# Side-chain replacements in a minibinder against PurS

The target is the bacterial phosphoribosylformylglycinamidine synthase subunit PurS.

Target sequence: MQFACEIIISPRSDILDPEGDAIGRSLARLNFSGASEVRVGKYMTLQVEADSAEQARERVGEMCKALLVNPITEDYEVSVNQL

Starting binder: GLSFEERLERTYSEILGIVERKGRRFGAEAQAAKNMYHLQRNMESILRVGALDPEAGERYLALAEAALAELERADSPEELEAAVDRHLASHALR

Modelled complex:
Amino acid sequence: MQFACEIIISPRSDILDPEGDAIGRSLARLNFSGASEVRVGKYMTLQVEADSAEQARERVGEMCKALLVNPITEDYEVSVNQL
Amino acid sequence: GLSFEERLERTYSEILGIVERKGRRFGAEAQAAKNMYHLQRNMESILRVGALDPEAGERYLALAEAALAELERADSPEELEAAVDRHLASHALR
């Protein structure tokens, strides 16, 4: 079975996100003073061959640990949908 | 002289070269490939920081230059990995 998988990779909540911080300062200069804690992540999609949604999610989790996600600085969320 | 972008890309080219070479020397090519992937992402993030905030960009470039010197001194797979990890974490500390 084929599964459409989505991965949201984001900076861990307990660390600085330099890009988000720089964006936040730029927004303040543009008078968007109500914005704070800007965080910038990555959105990835892929298709996975698997026997179940649980297996597809597990395989994507392995890809995240092996390559896609920096465990020092990032968290990730995975969602899968059967195609 | 060289632009900020050129200096950052040059520094990261040297970092990636050291990580690849020492990864091969230590028999750790898979880990080196993973590290190079994240180092490339880190450079891209610093480029965007520098475009928005040049002073912050220069600070992160200085951290990358310090990391290059540390990577040059690493003489074991453990030292290499620790140096990469310190660098990838260094600009993200609060």

All structures and binding outcomes here are computed predictions, not measurements.

## Round 1: E to R at position 72, H to N at position 91

Do these two binder replacements hurt or help binding?

Prediction: Neither, so the starting binder remains the working design.

Binder position 72, in helix 3, has no lasting target contact with either charge. In helix 4, H91 rests against target P18, whereas the smaller N91 only grazes L16 and P18. That packing seems dispensable.

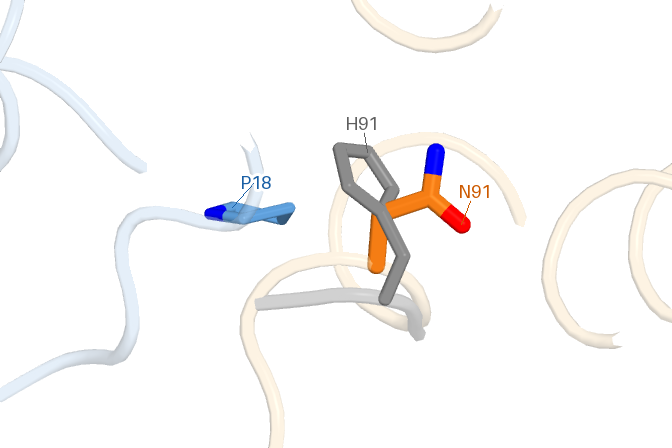
H to N at position 91 beside target P18, with the old side chain gray, the new one orange and target residues blue. The close-ups each come from a single predicted structure, whose polar contacts are dashed; the text counts only contacts that most of the models share.

## Round 2: L to K at position 63, L to F at position 88

Is the binder improved by this pair?

Prediction: It appears so, by a wide margin, and this becomes the working design.

Binder position 63 makes no steady contact before or after. In helix 4, L88 merely brushes target N70 and T73, while F88 packs against N70 and I72. A broad aromatic ring plausibly covers this loop better, though the replacements are not tested separately. The gain comes despite binder R59 nearing the similarly charged target R25.

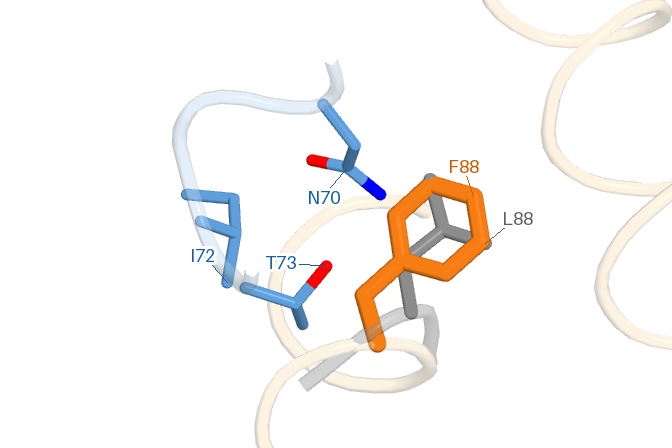
L to F at position 88, with target N70, I72 and T73.

## Round 3: Y to W at position 37, R to L at position 48, R to T at position 94

Does this variant bind more tightly than the working design?

Prediction: No, far less tightly.

In binder helix 2, W37 meets target L67 and L68 as tyrosine does. L48 still touches target E19 but, being uncharged, loses arginine's salt bridge. The binder's last residue, 94, skims target L16 either way. The missing bridge is a likely cost, though the bulkier ring may also matter.

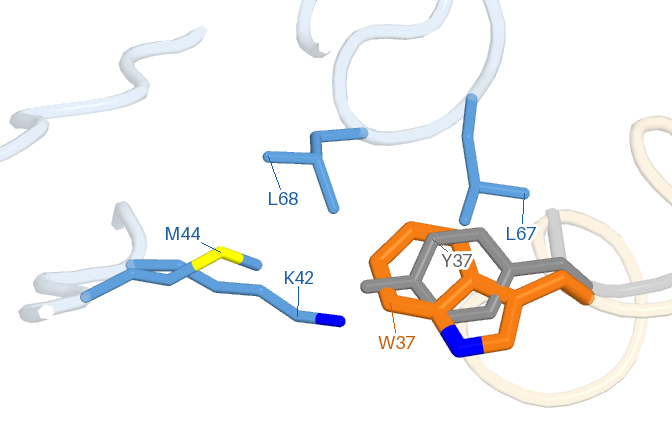
Y to W at position 37, with target K42, M44, L67 and L68.

## Round 4: D to P at position 85, F to I at position 88

Frankly, is this pair bad news for binding?

Prediction: Yes, binding suffers badly.

In the working design, binder D85 and F88 both lean on target I72. The variant cannot be placed reliably on the target, so its contacts are unknown. Proline can disrupt a helix and isoleucine lacks the ring; either could spoil this patch.

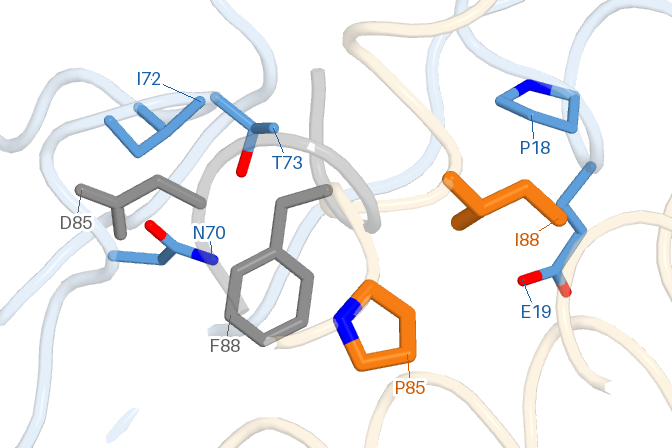
D to P at position 85 and F to I at position 88, overlaid on the earlier design's pose near target N70, I72 and T73.

## Round 5: S to A at position 45, V to A at position 49

Do two alanines in binder helix 2 hurt or help?

Prediction: They hurt binding greatly.

Binder position 45 grazes target E19 either way. V49 lies against target P18 and E19, but A49 reaches only P18. Binder H91 also leaves P18, while D53 gains target A22. The smaller side chains probably leave this stretch of target helix underpacked.

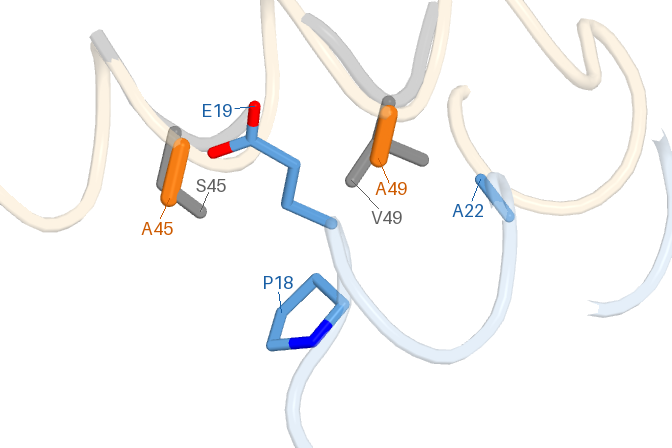
V to A at position 49 and S to A at position 45, with target P18, E19 and A22.

## Round 6: R to V at position 48, F to L at position 88

Do these replacements improve the binder?

Prediction: It appears not; binding worsens.

Binder V48 touches target E19 without the salt bridge, and L88 trades the ring's packing for glancing contact with target N70 and T73. Binder V49 also loses target E19, and H91 loses P18. With two anchors altered together, the blame cannot be divided.

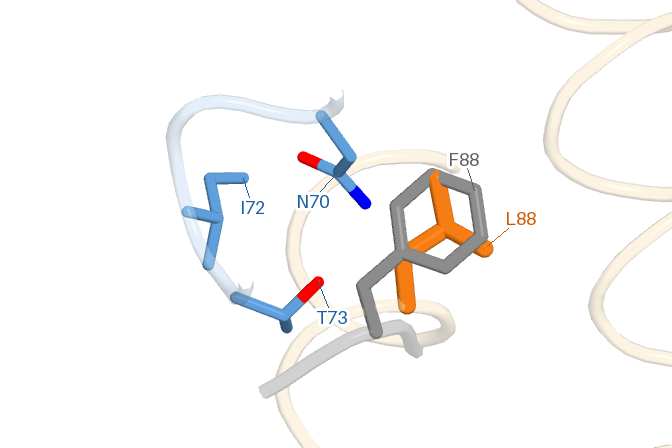
F to L at position 88, with target N70, I72 and T73.

## Round 7: Q to E at position 31, N to D at position 35, F to L at position 88

Does this variant hold the target more tightly than the working design?

Prediction: No, much less tightly.

Binder positions 31 and 35, in helix 2, turn acidic and still lack steady contacts. L88 again gives up target I72, although binder R41 gains a hydrogen bond to the backbone of target L68. The lost ring is the visible suspect, but added negative charge could contribute.

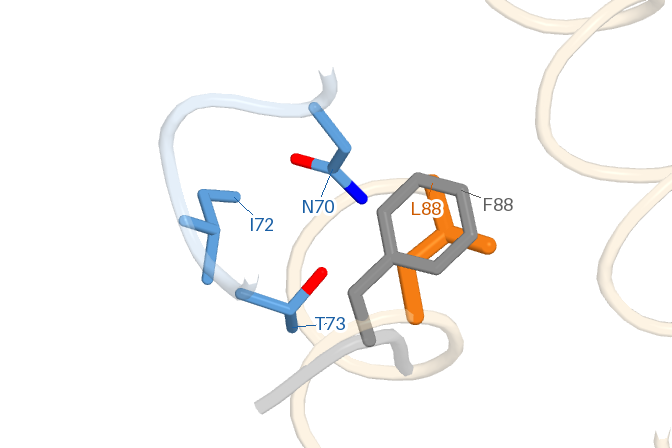
F to L at position 88, beside target N70, I72 and T73.

## Round 8: Y to L at position 37, Y to W at position 60

Is replacing these two tyrosines bad news?

Prediction: Yes, binding drops sharply.

Binder L37 keeps target L67 but loses L68. In helix 3, W60 adds target L16 to tyrosine's contact with P18. Binder R41 gains a hydrogen bond to the target L68 backbone, but leaves its salt bridge with E74 and approaches the positive K42. Both tyrosines may already be the right size.

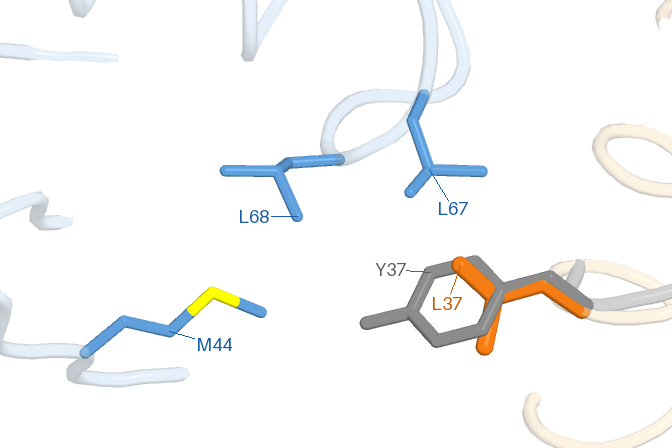
Y to L at position 37, with target M44, L67 and L68.

## Round 9: N to S at position 42, H to L at position 91

Does this pair hurt or help binding?

Prediction: It helps, and the variant becomes the working design.

Binder position 42, in helix 2, has no steady contact either way, and L91 touches target P18 more lightly than histidine does. The contacts do not explain the gain. Leucine favors helices and may steady helix 4, but that is conjecture.

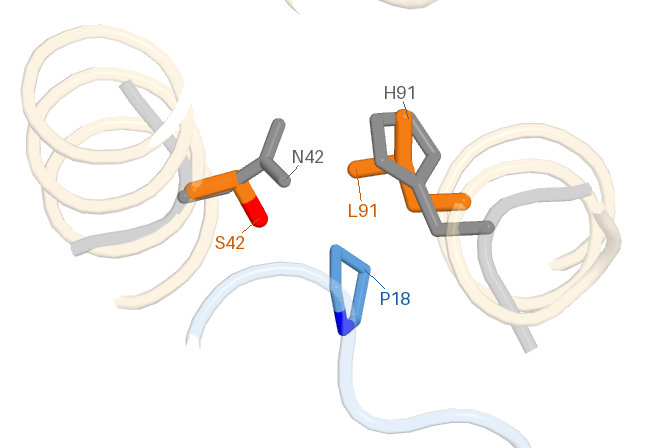
H to L at position 91 and N to S at position 42, with target P18.

## Round 10: R to V at position 48, F to L at position 88

Is the new working design improved by the pair from round 6?

Prediction: It appears not; binding worsens greatly.

Again the binder loses its salt bridge to target E19 and its ring against N70 and I72. Binder V49 slips off E19 too. A new hydrogen bond from binder S45 to E19 apparently cannot compensate.

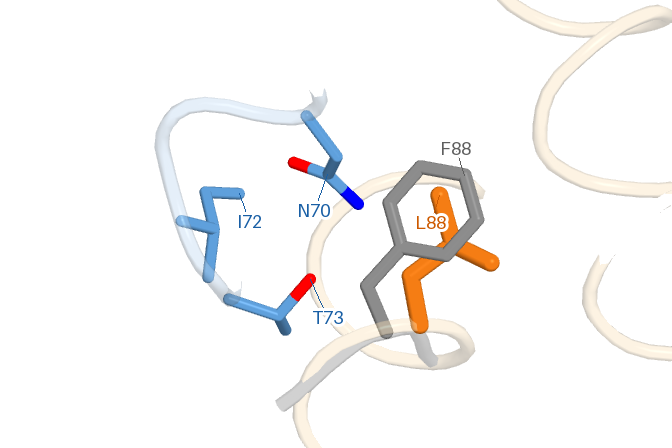
F to L at position 88, near target N70, I72 and T73.

## Round 11: K to L at position 63, E to Q at position 81, F to L at position 88

Does this variant bind more tightly than the working design?

Prediction: No, far less tightly.

This undoes round 2 and removes a charge from helix 4. Binder positions 63 and 81 have no steady contacts in either form, while L88 only brushes target N70 and T73. Binder R41 regains its bond to the target L68 backbone, so the lost ring is the likeliest cause.

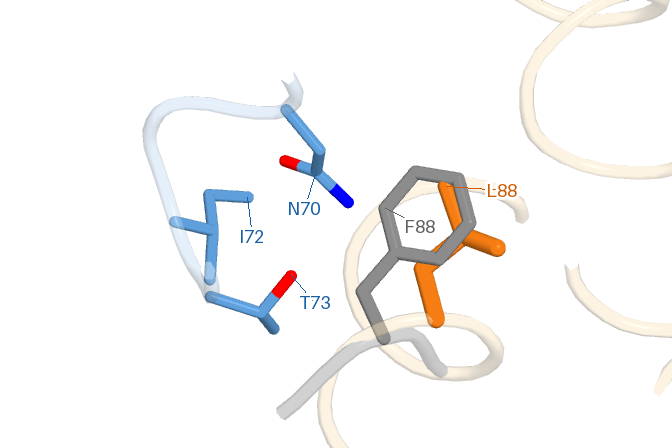
F to L at position 88, with target N70, I72 and T73.

## Round 12: L to Y at position 91, L to P at position 93

Honestly, are these replacements bad news for binding?

Prediction: Yes, binding suffers.

Binder Y91 packs against target P18, which leucine only grazes. In the tail, P93 skims target D14 and I15 instead of L16. Proline may strain the backbone beside binder A92, which hydrogen-bonds to target L16 in the working design.

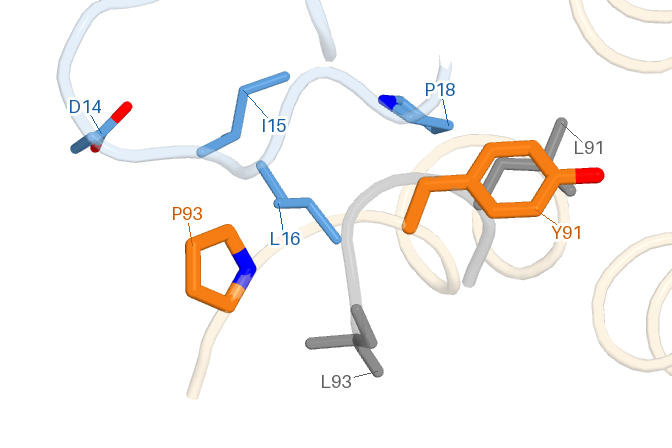
L to Y at position 91 and L to P at position 93, with target D14, I15, L16 and P18.

## Round 13: Y to F at position 37, F to L at position 88

Do these replacements hurt or help?

Prediction: They hurt binding severely.

The working design's Y37 covers target L67 and L68, and its F88 covers N70 and I72. The variant has no trustworthy bound arrangement to inspect. Other variants with L88 also fare poorly, so we cannot single out the missing hydroxyl at 37.

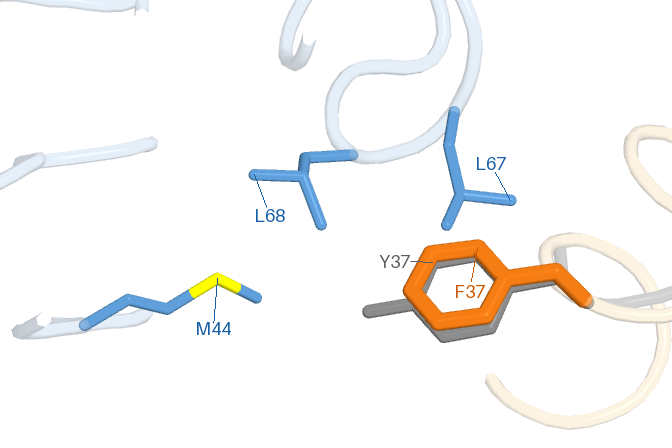
Y to F at position 37, with target M44, L67 and L68.

## Round 14: L to I at position 52, F to Y at position 88, R to Q at position 94

Is the binder improved by this trio?

Prediction: It appears not; binding weakens.

At the end of binder helix 2, L52 packs on target A22 and I23 and makes a backbone hydrogen bond to R29; I52, branched nearer the backbone, keeps only A22. Y88 preserves the ring's contacts, while Q94 loosens arginine's contact with target L16. Poorer fit at 52 is one plausible cause.

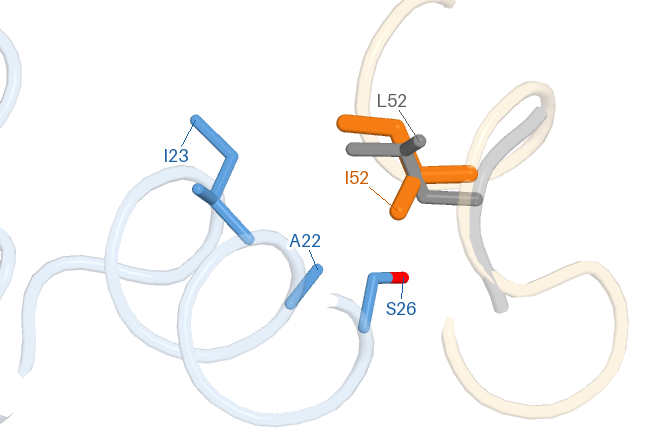
L to I at position 52, with target A22, I23 and S26.

## Round 15: K to E at position 34, R to E at position 41, A to K at position 92

Does this variant bind more tightly than the working design?

Prediction: No, much less tightly.

Binder E34 keeps target L67 but loses lysine's packing on A66 and hydrogen bond to the K65 backbone, which a carboxylate cannot donate. E41 pairs with target K42 but faces its former partner E74 with like charge. K92 keeps alanine's contacts and adds target P18 and T73, while binder Y37 loses L68. The charge reversals may outweigh the extra packing.

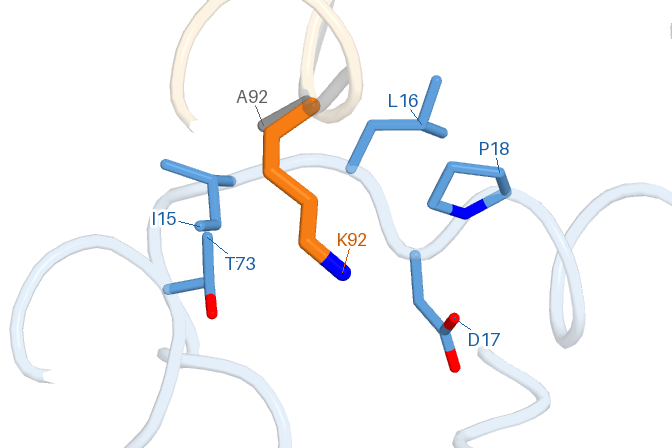
A to K at position 92, with target I15, L16, D17, P18 and T73.

## Round 16: R to Q at position 41, E to D at position 44, I to L at position 46

Is this trio in helix 2 bad news?

Prediction: No, good news: binding rises, and this becomes the working design.

Binder Q41 gives up the salt bridge to target E74 and only grazes K42. Position 44 still lacks steady contact, and L46 newly brushes target P18. Binder S45 gains a hydrogen bond to target E19, while Y37 loses L68. A neutral residue may sit more easily near the opposite charges of K42 and E74, though no replacement is isolated.

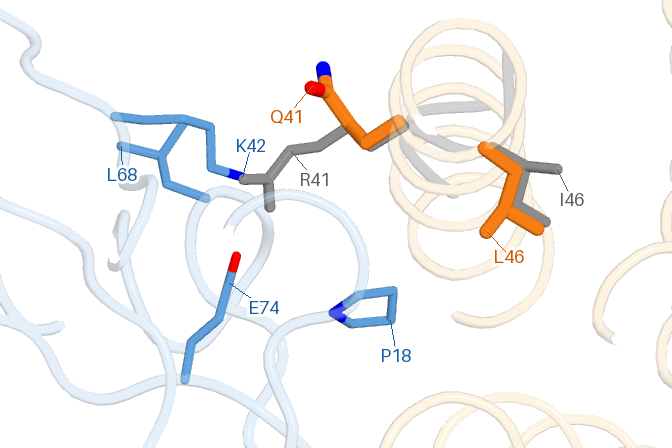
R to Q at position 41 and I to L at position 46, with target P18, K42, L68 and E74.

## Round 17: L to M at position 46, R to M at position 48, F to Y at position 88

Do these replacements hurt or help?

Prediction: They hurt binding greatly.

Binder M46 packs on target P18, M48 adds I23, and Y88 keeps N70 and I72. Binder Y37 regains target L68, and Q41 hydrogen-bonds to K42. Yet methionine cannot form the salt bridge to target E19, a loss the added contacts seemingly fail to repay. The hydroxyl at 88 may also cost something.

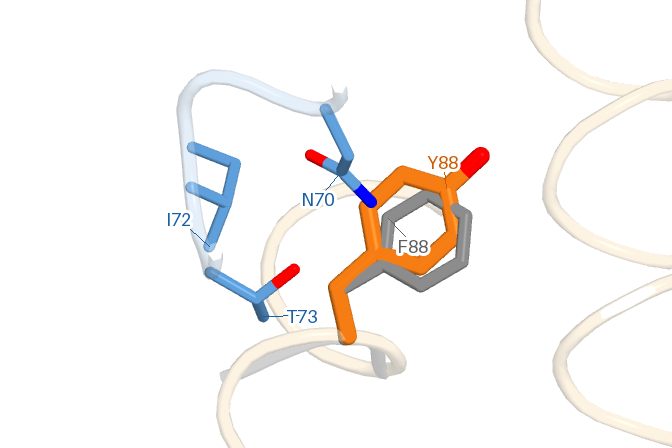
F to Y at position 88, with target N70, I72 and T73.

## The final design

The best design comes from round 16 and carries the replacements of rounds 2, 9 and 16. It is predicted to bind far better than the start, with a confidently modelled interface.

Final binder: GLSFEERLERTYSEILGIVERKGRRFGAEAQAAKNMYHLQQSMDSLLRVGALDPEAGERYLAKAEAALAELERADSPEELEAAVDRHFASLALR

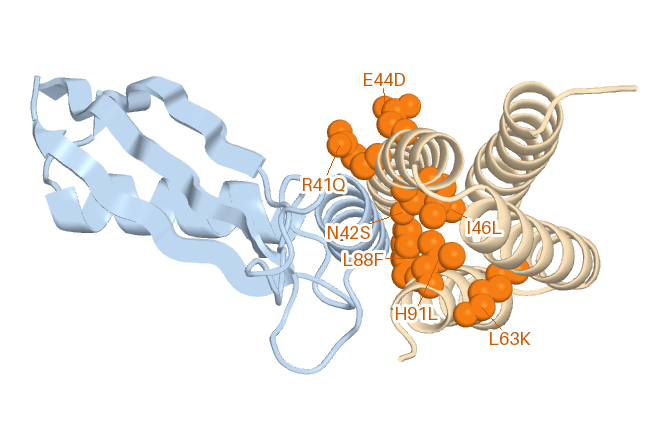
The final complex, with the target pale blue, the binder pale orange and side chains that differ from the start as orange spheres.

## What does this target want from a binder?

The predictions favor phenylalanine at binder position 88, against target N70 and I72, and arginine at 48, paired with target E19. Every variant that replaces either fares worse, though always alongside other replacements.

Along the target helix, they favor hydrophobic V49 and L52 covering P18, A22 and I23, with binder Y60 beside P18, S45 hydrogen-bonded to E19 and D53 paired with R25. Binder K34 and H38 donate hydrogen bonds to the target backbone at K65 and L67, and aromatic Y37 rests on L67. Small A92 lies against target I15 and bonds backbone to backbone with L16. Neutral glutamine at binder 41 and leucine at 46 and 91 belong to improved combinations.

The predictions argue against shrinking binder positions 49 or 88, removing the charge at 48, acidic residues at 34 and 41 together, and proline at 85 or 93. Extra contacts alone do not reliably improve predicted binding.